# Computational notebook: a minibinder against a Limimaricola FMN-binding domain protein

The target is the pyridoxamine 5'-phosphate oxidase Alr4036 family FMN-binding domain-containing protein from Limimaricola.

Target sequence: MSDITTLAGLLGLARERITAGLGDRDAAARLPVLATRDAQGWPSARTMVLRGFDARDWTLDIHSDADAAKVLQLTDGPRAAIHVWDAEASLQIRMRAHVVRLPHDEEKGLWEEVPEPARAQYGAVPPPGTPIAAADAWHPNPRPARFAVLRARVLRVELLHVGEIHRRARYEREEGWQGSWLVP

Starting minibinder: GARIFEIGEWYYVYYRGYLVSLDRKTLEPADVARAIDDGNPDLDLNEPRIQRLIREVQREVRAYRRRKRR

Predicted complex (target, then binder):
């Protein structure tokens, strides 16, 4: 069990909770919120499904329709926030990241691993977010070209653990993830 | 109502906020996801409420098949 009274232990808990999002359908980190910036500078946020996590390198993978607005926004600039509220662990996980789309050859290999029954969601016609005259004026057309893999390289982690004593800490990639305590 | 799409070997059925994939020949369920965005989280096919949902979707597809036979 991670010792939340130390900076290393608290970060270890965050790693454990994010990792649980890969295999446990009930884990909070399965459904992180991704926040991006639109062309007018407004924050834009939506729930995503966690598809990969390298706990040592602090990278997260998510999948998206390649024509979705979030992909265009990240092409304009990779800065993003990723947010998880884990009620079971009483832990808020706030991540600052650069999020970029993987190269096409890697996406092609990953597409082949997506089970055919699950592919319908990558290929809405017209694309996600397009104005339509009626709520049902769209159809799925799954295609590899509409499958995007987004990789988040996390630069900063900020944690708030809510317990008898609130503990807030910030960790920076540039500082080797050692961390420091903050006022909660 | 159900929105039913025949693509490849599958029926993809959007129904009550879910996306259900059924084998086109047998109607056996292959996937159920909560339709929240593009990249939806899959659900446990063995959960009783998901089994009930699957049975409702299968009924919708059987009705759809009868209409298409004409």

Every structure and every binding outcome below is computed by a structure prediction model; these are reasonable guesses at best, and nothing has been measured.

## Step 1: Phe5→Ile

It is the Phe5→Ile variant whose binding to the target is assessed here, and that binding is predicted to be weaker than that of the running best, which at this point is the starting design. Binder residue 5 sits on the first strand, where Phe5 rests against His139 and Pro140 of the target. Ile5 keeps Pro140 but loses His139, and the neighboring binder residue Tyr14 also lets go of Pro140. A new backbone hydrogen bond from binder Asn40 to target Arg51 does not make up for this. The likely reason is that the smaller, non-aromatic side chain covers less of this patch. Phe5 stays.

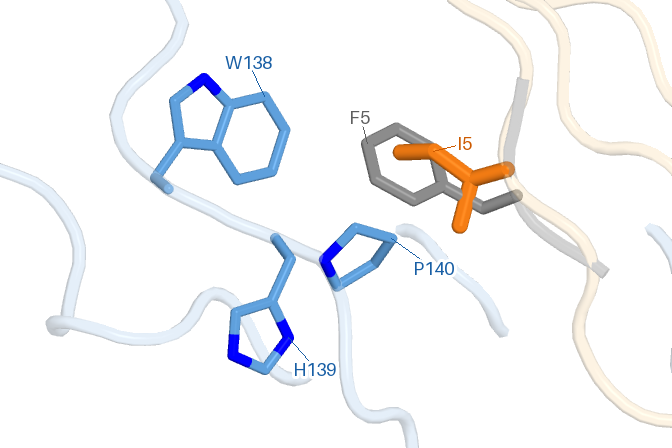
Close-up of Phe5→Ile, with the old side chain in gray, the new one in orange and target residues Trp138, His139 and Pro140 in blue. Dashes in these pictures mark polar contacts in a single prediction; the discussion ignores those that don't recur across predictions.

## Step 2: Ala30→Trp

For binding to the target, Ala30→Trp is predicted to be harmful. Ala30 lies on the binder's fourth strand, a small residue against target Pro117. Trp30 still touches Pro117 and reaches Pro115 as well, so its own contacts grow. The cost appears around it: binder Trp10 loses its hydrogen bond to Glu116, Ser21 loses its side-chain hydrogen bond to the backbone of Pro117, and Asp31 no longer touches Pro117. Probably the large ring system is too bulky for a spot where the neighbors already hold the target closely. The running best keeps Ala30.

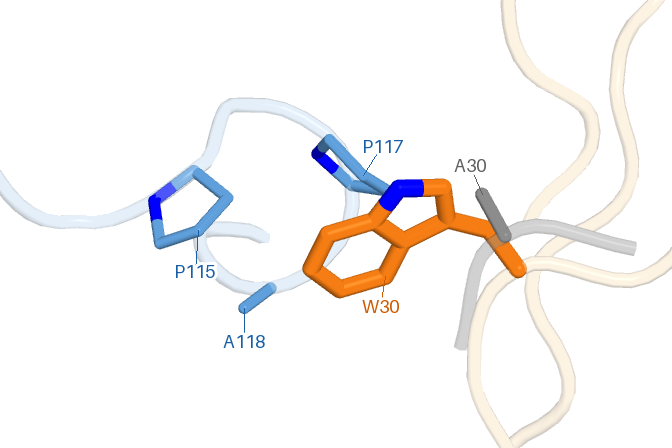
Close-up of Ala30→Trp, with target residues Pro115, Pro117 and Ala118.

## Step 3: Arg3→Ala

In comparison to the running best, the binder carrying Arg3→Ala shows a predicted loss of affinity for the target. Arg3, near the start of the first strand, uses its side chain to hydrogen-bond the backbone of target Asp136 and Trp138, and it also lies against Asp136. Ala3 makes no lasting contact with the target at all. Binder Tyr14 loses Pro140 too, while Asn40 gains a backbone hydrogen bond to Arg51. The simplest inference is that alanine, short and nonpolar, cannot replace the hydrogen bonds of the long arginine side chain. Arg3 is retained.

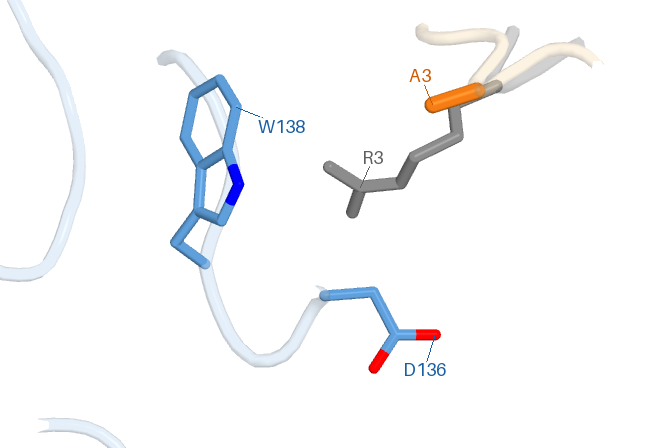
Close-up of Arg3→Ala, with target residues Asp136 and Trp138.

## Step 4: Asn40→Leu

With Asn40→Leu in place, the binder is predicted to bind the target worse. Asn40 sits in a binder loop and meets target Gln121 twice, through a backbone hydrogen bond and through one from its side chain. Leu40 keeps the backbone bond but only rests its side chain against Gln121. Nearby, Asp37 gives up its salt bridge with Lys70, and Asp38 loses its hydrogen bond to Ser64 while moving against Lys70. A greasy side chain in place of a polar amide beside a polar glutamine is a plausible cause, though the loop's other losses may matter as much. Asn40 stays.

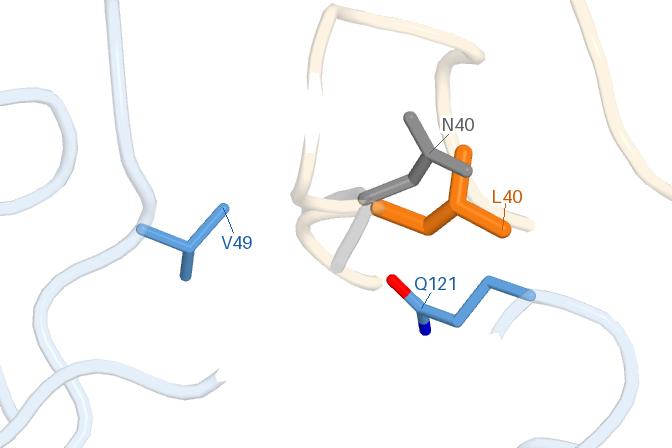
Close-up of Asn40→Leu, with target residues Val49 and Gln121.

## Step 5: Asn40→Arg

It is the Asn40→Arg variant whose binding to the target is assessed here, and that binding is again predicted to be weaker than that of the running best. Arg40 is polar, unlike leucine, yet it loses both of Asn40's hydrogen bonds to Gln121 and merely lies against that residue. As with leucine, the Asp37 salt bridge to Lys70 and the Asp38 contacts with Ser64 disappear. Asp38 shifts onto Met48, and Asp42 gains a backbone hydrogen bond to Arg25. Polarity alone therefore seems insufficient here; the greater size of arginine may disturb the loop. The running best is unchanged.

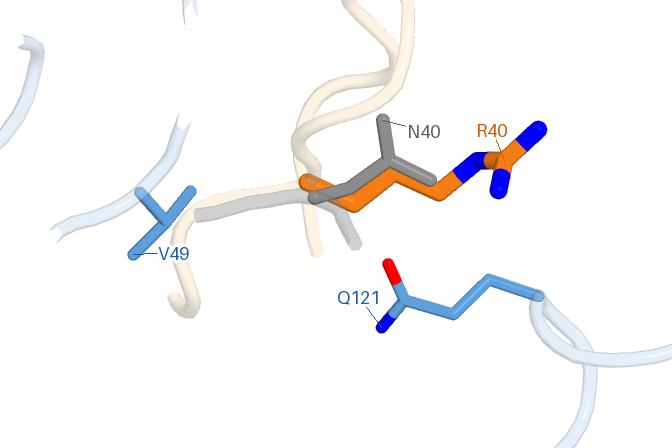
Close-up of Asn40→Arg, with target residues Val49 and Gln121.

## Step 6: Asp31→Phe

For binding to the target, Asp31→Phe is predicted to be beneficial. Asp31 is on the fourth strand, next to Ala30, and its only contact is with target Pro117. Phe31 keeps Pro117 and extends across Ala118 and Gln121. Binder Leu19, on the third strand, now touches Gln121 as well. The likely explanation is that a large aromatic side chain covers this mostly nonpolar surface better than a small charged one, which has no salt bridge here to lose. Phe31 is carried forward, and the design that includes it becomes the running best.

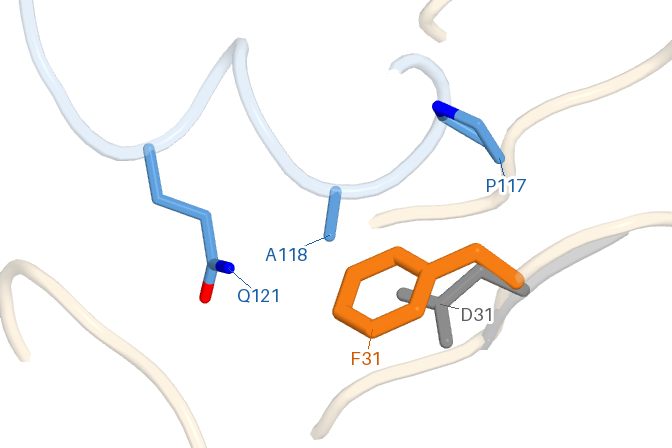
Close-up of Asp31→Phe, with target residues Pro117, Ala118 and Gln121.

## Step 7: Phe31→Tyr

In comparison to the running best, the binder carrying Phe31→Tyr shows no real change in predicted affinity for the target. Tyr31 holds the same three target residues as Phe31, namely Pro117, Ala118 and Gln121, and adds a hydrogen bond to Gln121. Elsewhere, binder Asp38 ends up near target Asp65, two negative charges close together. It seems that the aromatic ring does most of the work at this position and that the extra hydroxyl brings little net benefit. With nothing gained, Phe31 remains in the running best.

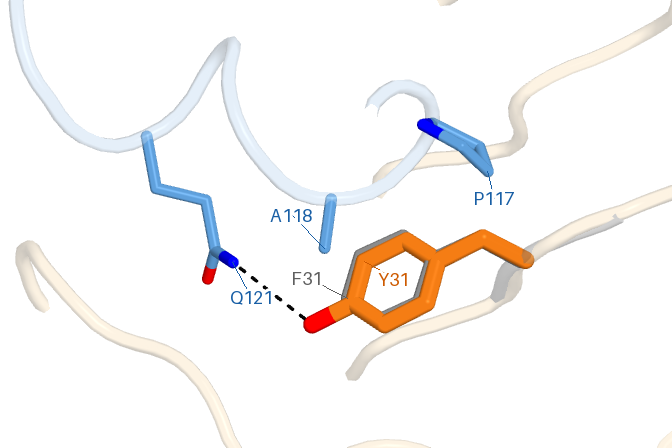
Close-up of Phe31→Tyr, with target residues Pro117, Ala118 and Gln121.

## Step 8: Asp42→Pro

With Asp42→Pro in place, the binder is expected to bind the target worse. Asp42 is a loop residue that forms salt bridges with target Arg25 and Arg30 and a backbone hydrogen bond to Arg30. Pro42 keeps no more than a marginal touch on Arg25. Binder Ile36 also drops its contact with Thr47, and Asp38 comes near the like-charged Asp65. The probable reason is electrostatic: a negative charge facing two arginines has been exchanged for a neutral side chain. Asp42 stays.

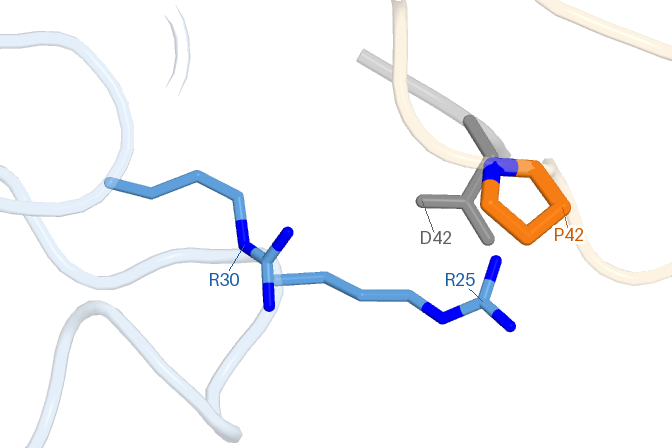
Close-up of Asp42→Pro, with target residues Arg25 and Arg30.

## Step 9: Leu19→Ser

It is the Leu19→Ser variant whose binding to the target is assessed here, and that binding is predicted to be weaker than that of the running best. Leu19, on the third strand, lies against target Gln121, a contact that appeared with Phe31. Ser19 has no lasting contact with the target, and binder Asn40 loses its side-chain hydrogen bond to Gln121 as well. A short polar residue probably gives up the nonpolar bulk that leucine supplies at this edge. Leu19 is kept.

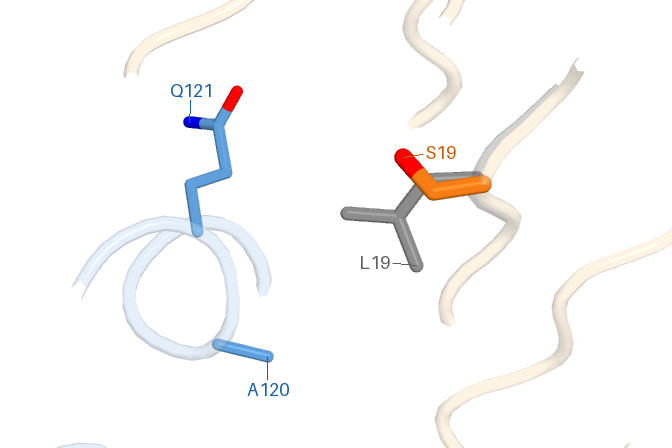
Close-up of Leu19→Ser, with target residues Ala120 and Gln121.

## Step 10: Asp37→Ser

For binding to the target, Asp37→Ser is predicted to be very harmful. Asp37 is in the loop ahead of Asp38 and forms a salt bridge with target Lys70. With Ser37 the model no longer places the binder on the target with any certainty, so there are no new contacts to compare. Serine is smaller and carries no charge, and the salt bridge cannot form. Whether that loss by itself accounts for so large a drop cannot be read from the contacts. Asp37 remains in the running best.

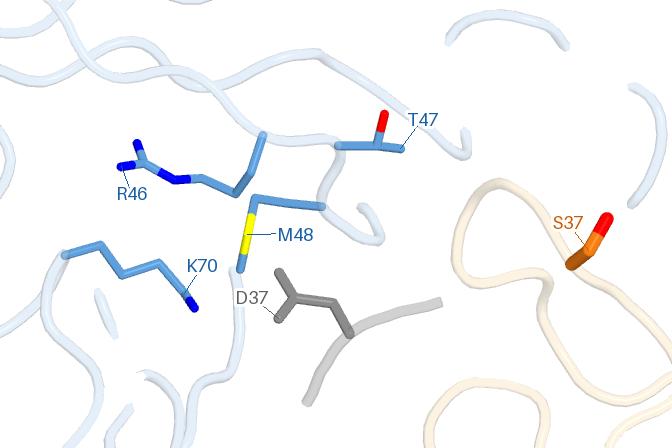
Close-up of Asp37→Ser, the variant laid onto the earlier design's pose, with target residues Arg46, Thr47, Met48 and Lys70.

## Step 11: Phe5→Leu

In comparison to the running best, the binder carrying Phe5→Leu shows a large predicted loss of affinity for the target. Leu5 repeats what isoleucine does at this position: it keeps Pro140 and loses His139. Binder Trp10, on the neighboring strand, also loses its hydrogen bond to Glu116. Both aliphatic replacements thus point to the aromatic ring of Phe5 as the feature that matters against His139. Why leucine fares so badly is less clear, since its direct losses are modest. Phe5 stays.

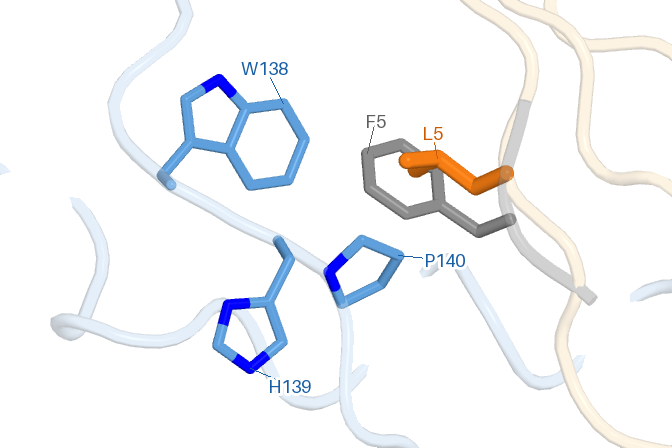
Close-up of Phe5→Leu, with target residues Trp138, His139 and Pro140.

## Step 12: Arg49→Ser

With Arg49→Ser in place, the binder is predicted to bind the target about equally well. Residue 49 sits on the binder's helix, and neither the arginine nor the serine makes a lasting contact with the target. No other contact changes either. The mutation swaps a long, positively charged side chain for a short, neutral one, and the likeliest reading is that the position lies too far from the target for this to matter. The running best keeps Arg49.

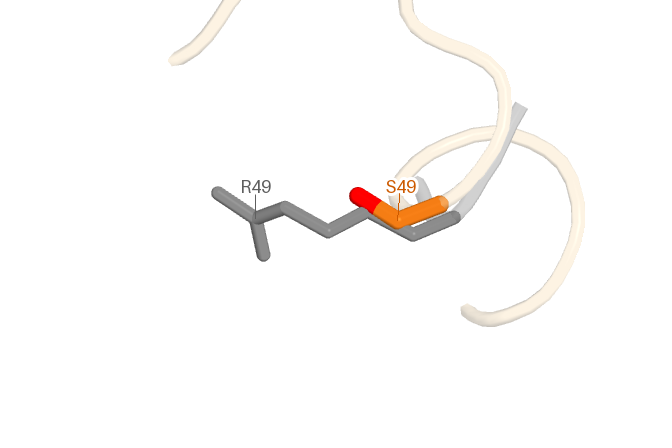
Close-up of Arg49→Ser, where no target residue is close enough to be drawn.

## Step 13: Phe5→Tyr

It is the Phe5→Tyr variant whose binding to the target is assessed here, and that binding is predicted to be weaker than that of the running best. On its own contacts Tyr5 looks attractive: it retains His139 and Pro140 and adds a side-chain hydrogen bond to the backbone of Trp138. But binder Arg3 loses its hydrogen bond to the backbone of Asp136, and Ile36 loses Thr47. Perhaps the added hydroxyl is poorly suited to this spot, but the contacts do not settle it. Phe5 is retained.

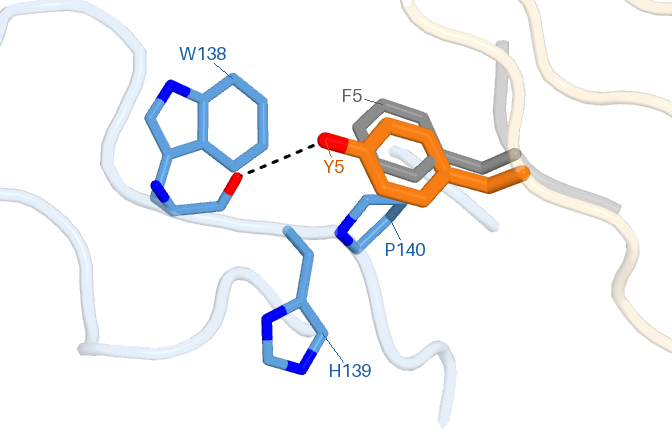
Close-up of Phe5→Tyr, with target residues Trp138, His139 and Pro140.

## Step 14: Asp42→Trp

For binding to the target, Asp42→Trp is predicted to be harmful. Trp42 keeps the backbone hydrogen bond to Arg30 and gains contact with Pro115 and Ala118, so it touches more nonpolar surface than aspartate does. It still loses the salt bridges with Arg25 and Arg30, and Ile36 again lets go of Thr47. Proline and tryptophan differ greatly in size and shape, yet both remove the negative charge, which is the likely common cause. Asp42 stays.

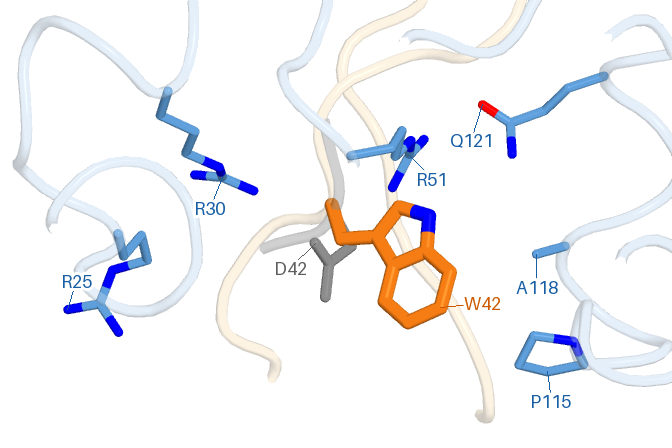
Close-up of Asp42→Trp, with target residues Arg25, Arg30, Arg51, Pro115, Ala118 and Gln121.

## Step 15: Asp37→Asn

In comparison to the running best, the binder carrying Asp37→Asn shows a predicted gain in affinity for the target. The salt bridge with Lys70 is gone, and Asn37 instead lies against Ala124 and Trp138. Next to it, Asp38 gains a backbone-to-backbone hydrogen bond with Gln121. Some contacts fade: Leu19 with Gln121, Ile36 with Thr47, and the Gly39 backbone hydrogen bond to Arg51. Since serine at this position also removes the charge and does far worse, neutrality alone cannot be the reason; the larger amide side chain of asparagine may suit the new surroundings. Asn37 is carried forward with Phe31 in the new running best.

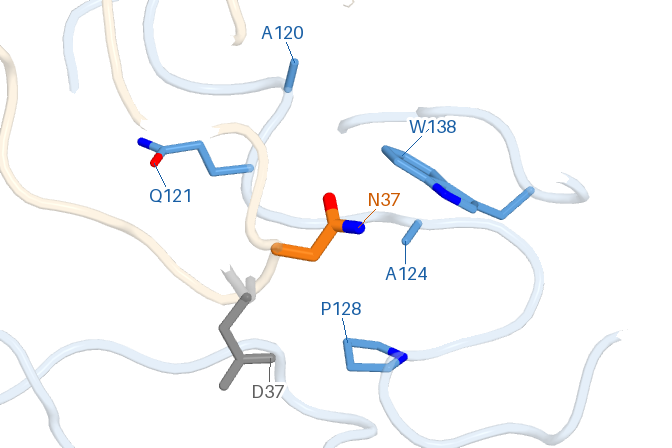
Close-up of Asp37→Asn, the old binder laid onto the new pose, with target residues Ala120, Gln121, Ala124, Pro128 and Trp138.

## Step 16: Leu19→Ala

With Leu19→Ala in place, the binder is predicted to bind the target worse. In the current running best Leu19 only grazes Ala120 and Gln121, and Ala19 makes no lasting contact. Asn37, Gly39 and Asn40 all gain hydrogen bonds to the target, but Trp10 loses Glu116 entirely and Tyr12 loses its hydrogen bond to that residue's backbone. Alanine is nonpolar like leucine, so the shared fault of alanine and serine is probably their small size. Leu19 stays.

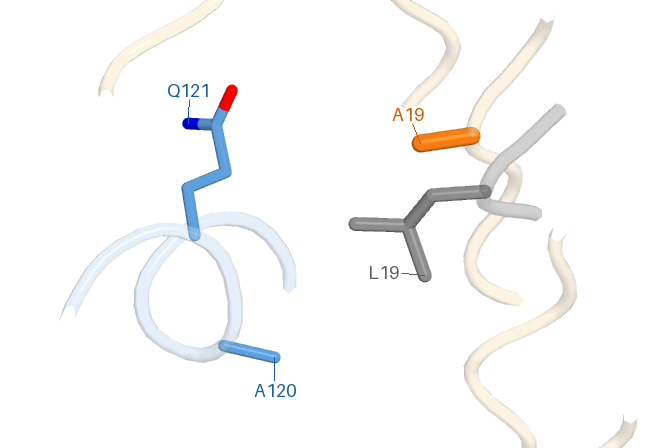
Close-up of Leu19→Ala, with target residues Ala120 and Gln121.

## Step 17: Tyr12→Glu

It is the Tyr12→Glu variant whose binding to the target is assessed here, and that binding is predicted to be far weaker than that of the running best. Tyr12, in the middle of the second strand, hydrogen-bonds the backbone of Glu116 through its side chain and rests against Pro117 and Ala120. With Glu12 the model finds no trustworthy placement on the target. A likely reason is that a charged, non-aromatic side chain is a poor substitute for a ring against proline and alanine. Tyr12 is kept.

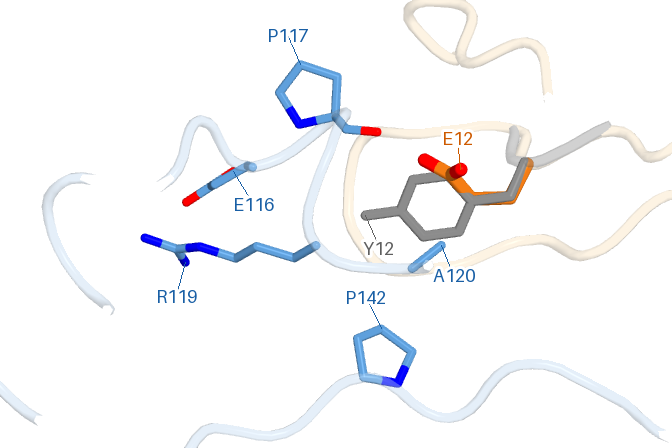
Close-up of Tyr12→Glu, the variant laid onto the earlier design's pose, with target residues Glu116, Pro117, Arg119, Ala120 and Pro142.

## Step 18: Tyr12→Trp

For binding to the target, Tyr12→Trp is predicted to be harmful. Trp12 is aromatic and touches Ala118, Ala120, Gln121 and Pro140, but it gives up Pro117 and the hydrogen bond to the backbone of Glu116. Trp10 also loses its hydrogen bond to Glu116, Tyr14 loses Pro140, and Asn37 loses Ala124, despite new hydrogen bonds from Asn37 and Asn40. The larger ring system probably displaces its neighbors. Tyr12 remains.

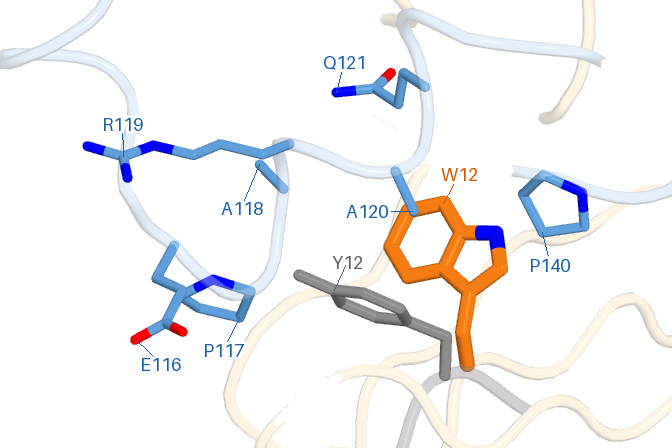
Close-up of Tyr12→Trp, with target residues Glu116, Pro117, Ala118, Arg119, Ala120, Gln121 and Pro140.

## The overall best design

The best design is the one reached with Asp37→Asn. It carries Asp31→Phe/Asp37→Asn relative to the start, and its predicted binding is far stronger than the starting design's.

Final minibinder: GARIFEIGEWYYVYYRGYLVSLDRKTLEPAFVARAINDGNPDLDLNEPRIQRLIREVQREVRAYRRRKRR

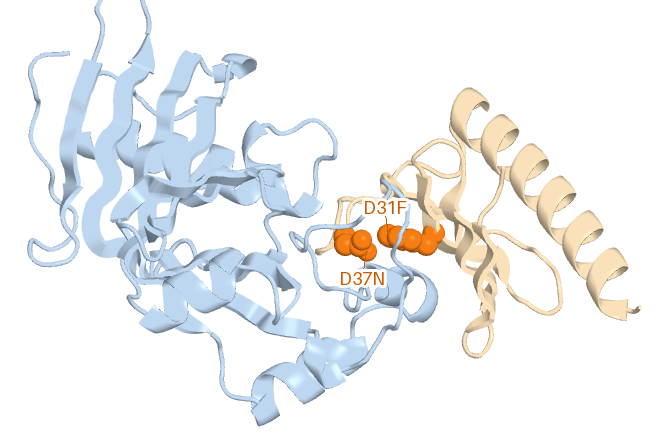
The whole final complex, with the target in pale blue, the binder in pale orange and the side chains that differ from the start as orange spheres.

## What this target wants from a binder

The predictions favor an aromatic face on the binder's strands. Phe5 belongs against His139 and Pro140: aliphatic replacements lose the histidine, and even tyrosine fares worse. Tyr12 combines a ring with a hydrogen bond to the backbone of Glu116, and neither glutamate nor tryptophan replaces it. Position 31 wants an aromatic ring over Pro117, Ala118 and Gln121, with or without a hydroxyl. Its neighbor Ala30 is better left small, and Leu19 favors nonpolar bulk over serine or alanine.

Polar contacts frame this face. Arg3 should keep its reach to the backbone of Asp136 and Trp138, and Asp42 its negative charge opposite Arg25 and Arg30. Position 37 favors asparagine over aspartate and strongly disfavors serine, for reasons that remain uncertain. Asn40 does better than leucine or arginine, although both also disturb neighboring loop contacts, so its own share is unclear. Trp10, Ser21 and Asp38 also make hydrogen bonds in the final model, but no mutation tests them directly.

What to avoid, then, is uncharged residues facing the two arginines, bulk at position 30, and a judgment based only on the contacts of the mutated residue: several variants gain contacts of their own while their neighbors lose more important ones. Arg49, away from the target, appears free to change.